Designing a minibinder against the Treponema ribonuclease P protein

How do you hold on to a surface crowded with positive charge? That is the problem posed by this site on the protein component of Treponema ribonuclease P. Arginines dominate a mostly helical face, interrupted by a glutamate and some hydrophobic side chains. A partner must accommodate them all while paying the cost of displacing water. All the structures and binding effects we discuss come from computation, not experiment.

Here is the target: MSNFTFSGEERLRDRSCIKAVFQKGLKLSLNGVSLLILPNGLEYNRFLCTFRRGFGSAVMRNRSRRISKEAYRHIKHRLKTGNDIILLVFSEKDSYSLRLEQLTALFLKAKMYNDEAL

And here is our first lead, a helical minibinder of 80 residues: MNPEVLKAMDEFHDIETRYMVRIVKQAKRRGLDVAEIEEYLDELFEPLDREIASGGISVEEAEAILEKAIARLEEAIEEQ

1. In the Met9Ile/Met20Lys/Glu46Gln variant, the predicted interaction with the target is greatly weakened. In the lead, Met9 rests against target Glu70 and Tyr96, Met20 grazes target Arg66, and Glu46 pairs with target Lys69. Removing an acid and adding a base may suit this positive surface poorly, but no reliable pose emerges to check that.

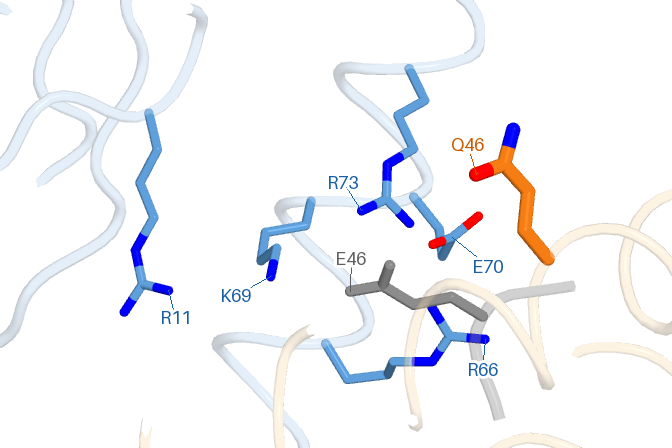
Glu46Gln near target Arg66, Lys69, Glu70 and Arg73, with the old side chain gray, the new one orange and target residues blue. Dashes in these pictures mark polar contacts in a single prediction; some don't hold up in repeat predictions, and the text doesn't count them.

2. Predicted affinity for Met1Ser/Leu6His/Glu16Ile goes down. The lead's Met1 and Leu6 together cover target His74, Tyr96 and Ser97, while Glu16 forms a salt bridge with target Arg66. Polar replacements may spoil that hydrophobic cover, although the variant's placement is too uncertain to tell.

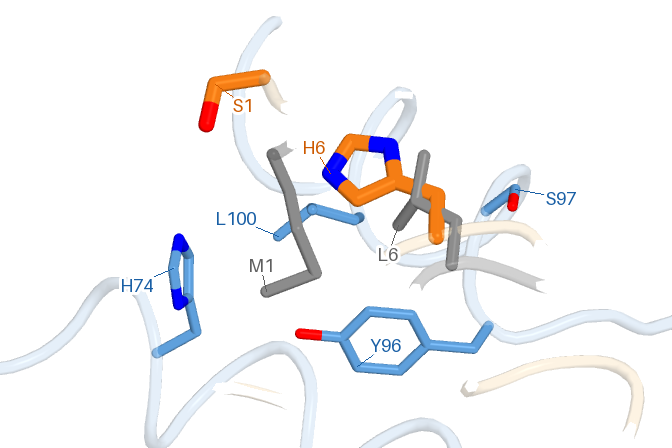
Leu6His and Met1Ser near target His74, Tyr96, Ser97 and Leu100.

3. Asp10Gln/Thr17Ile/Asp49Asn likely makes a far poorer binder. In the lead, Asp10 hydrogen-bonds to the backbone of target Tyr96, Thr17 bonds to target Arg66, and Asp49 lies against target Glu70. Losing two acids and a hydroxyl could be costly, but again we have no trustworthy pose. The starting design remains the current lead.

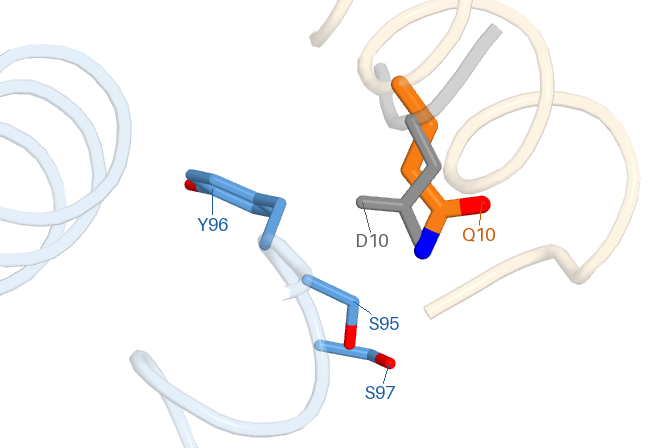
Asp10Gln beside target Ser95, Tyr96 and Ser97.

4. Against the target, Glu16Ser/Val21Glu/Asp42Asn is predicted to outperform the current lead. Ser16 trades a salt bridge with target Arg66 for a hydrogen bond, and binder Asp49 picks up a salt bridge to that arginine as Thr17 lets go. Asn42 takes over from binder Glu38 in bonding to target Asn62, and Glu21 touches target Val59 as valine did. The rearranged polar network may fit better, and we carry all three forward.

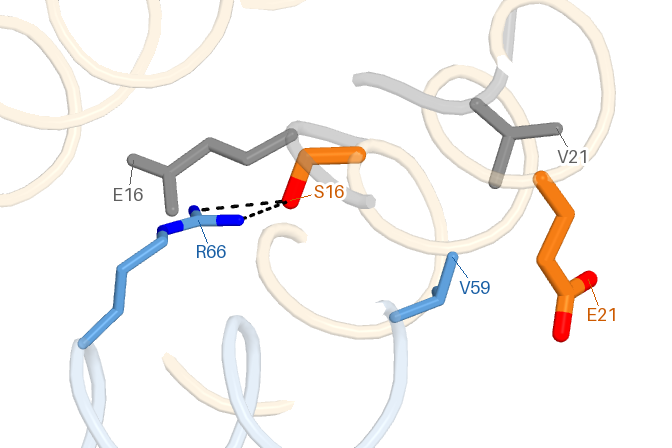
Glu16Ser and Val21Glu with target Val59 and Arg66.

5. Next comes Met20Ala/Ala35Glu, and modelled affinity improves. Alanine only brushes target Val59, where methionine had settled, and position 35 has no steady partner before or after. Binder Glu38 now leans on target Asn62. These contacts hardly explain the gain, though added negative charge may help. This becomes the current lead.

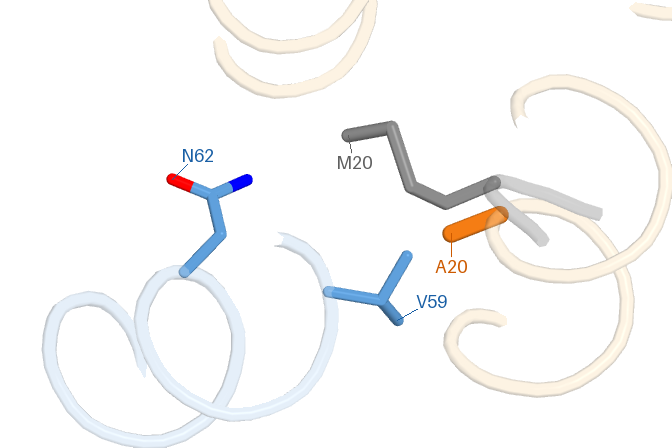
Met20Ala near target Val59 and Asn62.

6. With Glu21Leu/Asp49Lys/Ala53Val, the computed interaction is weakened. Leu21 sits against target Val59, and Val53 just reaches target Glu70. Lys49 turns a repulsion with Glu70 into a salt bridge, which sounds attractive, but gives up the bridge to target Arg66. The links from binder Ser16 to Arg66 and Glu46 to target Lys69 also vanish, so the losses may outweigh the new pair.

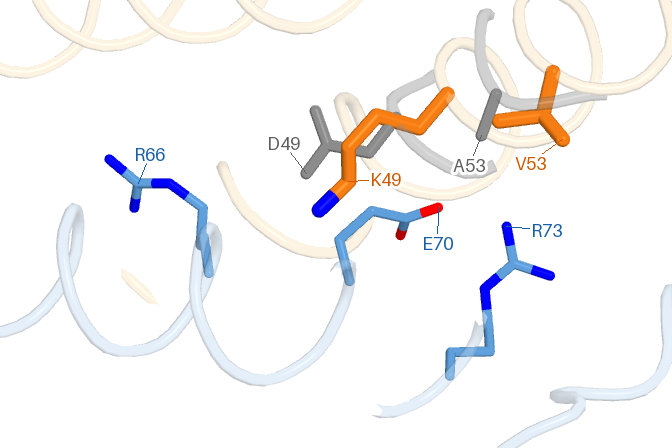
Asp49Lys and Ala53Val facing target Arg66, Glu70 and Arg73.

7. Predicted affinity for Glu43Gln/Glu46Ala drops sharply. Position 43 has no steady contact either way, while alanine at 46 loses the packing and salt bridge with target Lys69. Binder Asn42 also switches from target Asn62 to Arg66. Removing two acids may matter alongside the lost contact, so we cannot blame the bridge alone.

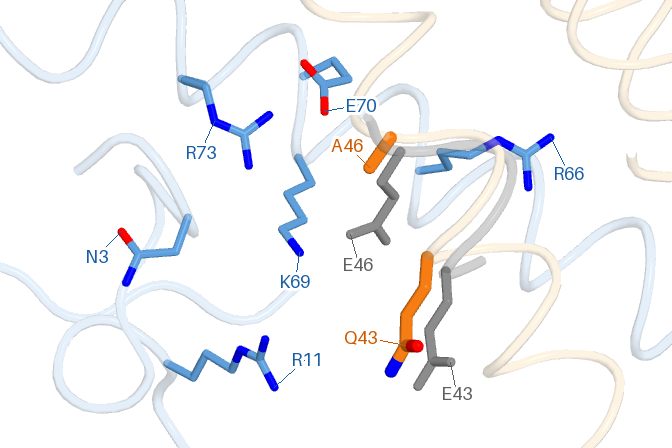
Glu46Ala and Glu43Gln with target Arg11, Arg66, Lys69, Glu70 and Arg73.

8. His13Phe/Pro47Ala/Asp49Arg likely gives a much poorer binder. The pose shifts, with Phe13 spreading across target Arg66, Ile67, Glu70 and Tyr96 but losing the backbone hydrogen bond to target Arg63. Position 47 stays out of contact. Arg49 pairs with target Glu70 and abandons Arg66, as lysine did, which suggests that a positive charge here is unwelcome.

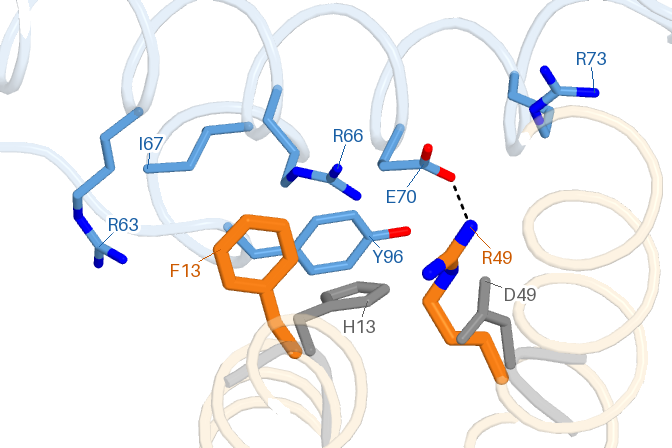
His13Phe and Asp49Arg near target Arg63, Arg66, Glu70 and Tyr96, with the old binder laid onto the new pose.

9. The His13Tyr/Glu38Met variant is expected to bind better than the current lead. Tyr13 keeps the backbone bond to target Arg63 and lies against Arg66 and Ile67. Met38 extends its contact from target Asn62 to Ala58 and Val59, a natural setting for a flexible nonpolar chain. Better packing plausibly offsets binder Asp10 losing its bonds to target Ser97. We keep both replacements.

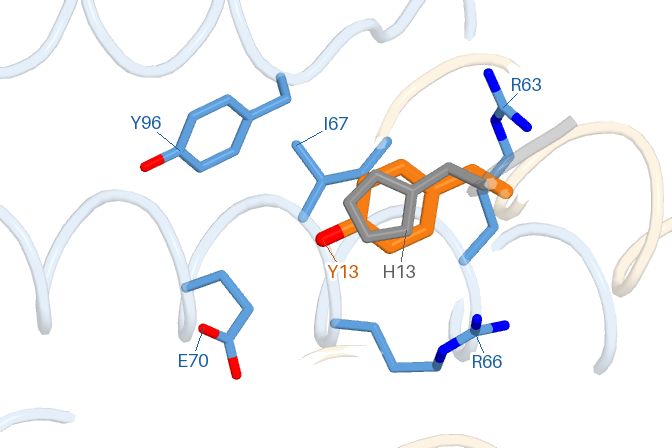
His13Tyr among target Arg63, Arg66, Ile67 and Tyr96.

10. Now take Phe12Trp/Phe45Leu/Ile70Val: predicted affinity rises. Like the phenylalanines before them, Trp12 grazes target Arg66 and Leu45 rests on it. Binder position 70 stays off the interface. The gain may be indirect, since Asp10 recovers its bonds to target Ser97 and Tyr13 adds one to the backbone of Arg66. This is our new lead.

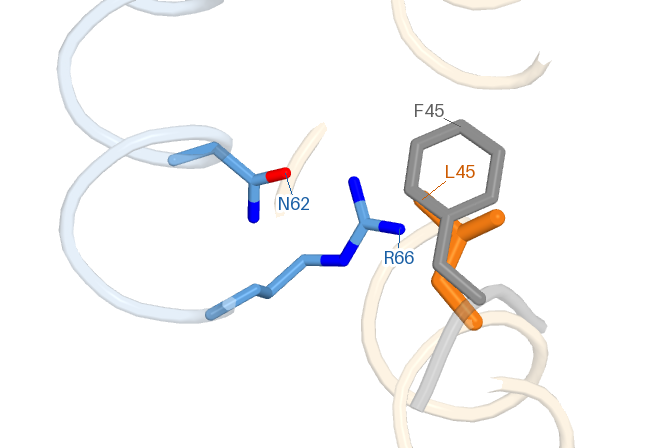
Phe45Leu beside target Asn62 and Arg66.

11. In the Glu21Leu/Met38Phe/Arg50Leu variant, the modelled interaction is essentially preserved. Leu21 still meets target Val59, Phe38 covers Val59 and Asn62 and also reaches Ala58, and Leu50 touches target Arg73 without arginine's repulsion. However, binder Met9 and Asp49 slip off target Glu70, and Ala20 off Val59. Gains and losses may cancel, and the current lead stands.

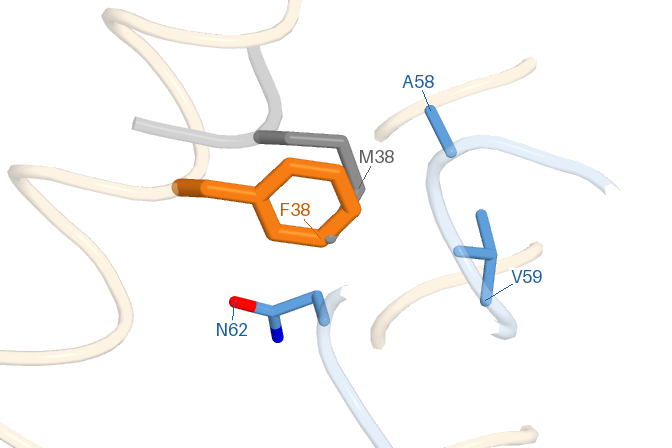
Met38Phe against target Ala58, Val59 and Asn62.

12. Predicted affinity for Glu21Gln/Asp49Pro stays about the same. Gln21 keeps the contact with target Val59. Pro49 gives up the bridge to target Arg66 but also ends the repulsion with target Glu70. New salt bridges, from binder Glu46 to target Arg73 and binder Arg50 to Glu70, may compensate. We do not adopt the pair.

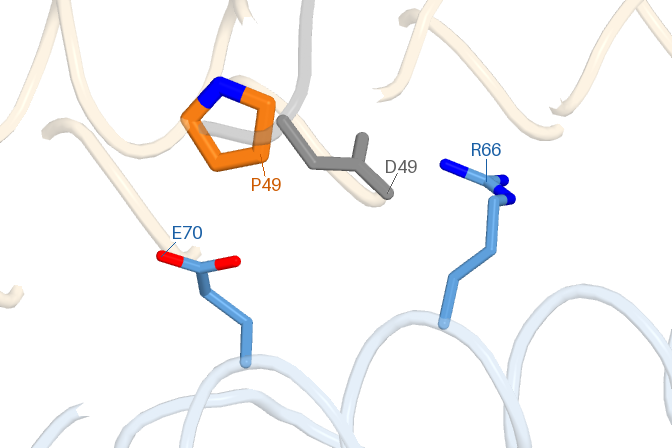
Asp49Pro near target Arg66 and Glu70.

13. Tyr13Ser/Thr17Asp/Asp49His likely yields a far weaker binder. Asp17 gains salt bridges to target Arg63 and Arg66, while His49 loses the one to Arg66. Ser13 retains the backbone bond to Arg63 but surrenders the ring's packing on target Arg66, Ile67 and Tyr96. The new charge pairs apparently cannot make up for these losses.

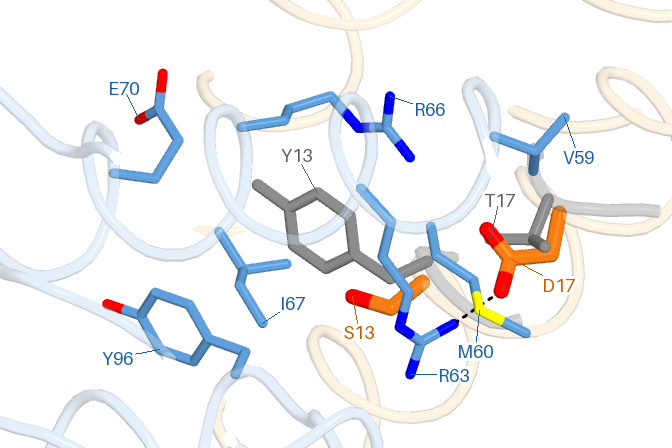
Tyr13Ser and Thr17Asp with target Arg63, Arg66, Ile67 and Tyr96.

14. Against the target, Asp10Glu/Glu35Asn is predicted to perform worse than the current lead. Glu10 preserves aspartate's hydrogen bonds to target Tyr96 and Ser97 and adds packing. Asn35, though, loses a salt bridge that Glu35 by now makes with target Arg61. That could explain the decline, as could binder Tyr13 losing its bond to the backbone of target Arg66.

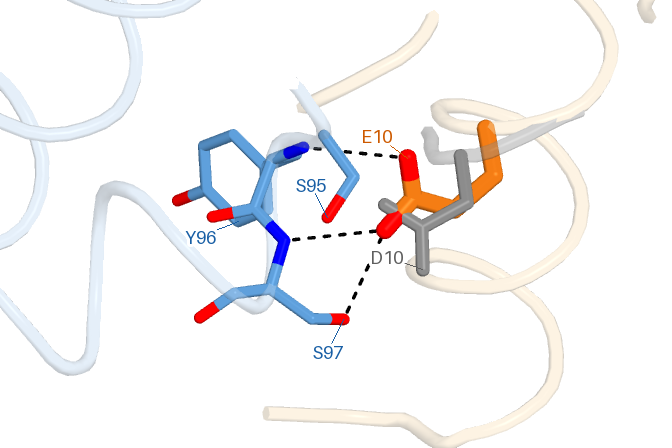
Asp10Glu beside target Ser95, Tyr96 and Ser97.

15. We turn to Leu6Phe/Glu21Ala, and computed affinity falls. Phe6 reaches beyond target Tyr96 and Ser97 to Leu100, but binder Asp10 loses its bond to the Ser97 backbone. Ala21 scarcely meets target Val59, and binder Ala20 loses its hold there too. Crowding at one end or thinner cover at the other may be responsible.

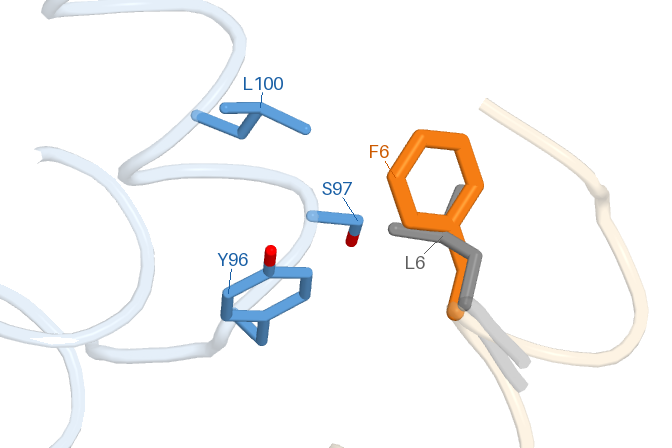
Leu6Phe against target Tyr96, Ser97 and Leu100.

16. With Met38Val/Glu46Leu, the predicted interaction is about unchanged. Val38 keeps target Asn62 and exchanges Val59 for Ala58. Leu46 makes only glancing contacts and loses the salt bridge to target Lys69, so that bridge seems dispensable, at least in this combination. The current lead stays.

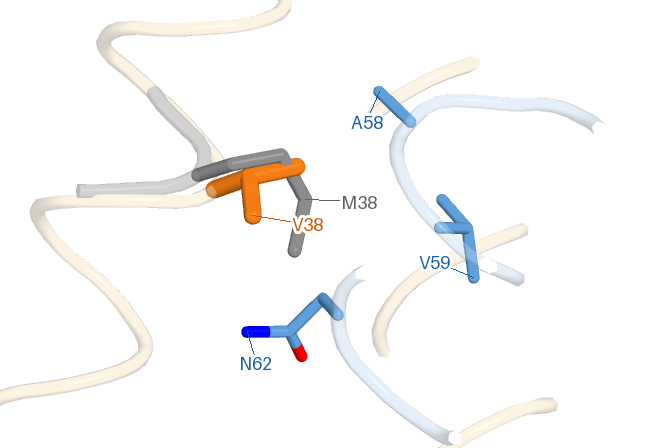
Met38Val near target Ala58, Val59 and Asn62.

The best design overall is the one from round 10, which combines the replacements of rounds 4, 5, 9 and 10. Its interface is modelled with confidence, and it is predicted to bind far better than the start.

Its sequence is: MNPEVLKAMDEWYDISTRYAERIVKQAKRRGLDVEEIMEYLNELLEPLDREIASGGISVEEAEAILEKAVARLEEAIEEQ

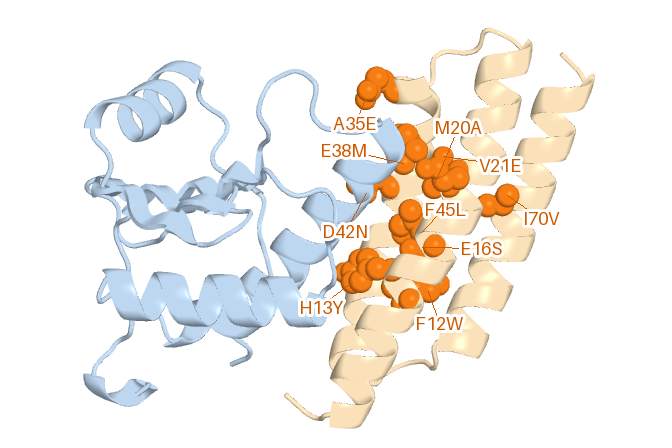
The whole final complex, with the target pale blue, the binder pale orange and side chains that differ from the start as orange spheres.

So what does this target want? Replacements always came in groups, so preferences at single positions are inferences. The predictions favor nonpolar binder residues at 1, 6 and 9 around target Tyr96, with Asp10 bonding to the neighbouring backbone. At the centre they favor Tyr13 over target Ile67, with Ser16, Leu45 and Asp49 surrounding target Arg66, and Asp14 and Thr17 engaging target Arg63. Toward target Val59 and Asn62, they favor a small residue at 20, something larger than alanine at 21, a nonpolar side chain at 38 and a hydrogen-bonding Asn42. Glu35 supplies an acid for target Arg61.

The predictions argue against lysine or arginine at 49, shrinking the ring at 13 to serine, and removing several acids at once. Yet the salt bridges at 46 and 49 can each be given up in some combinations. What the models favor is a well-packed, generally acidic face, on which each new contact is weighed against those it displaces.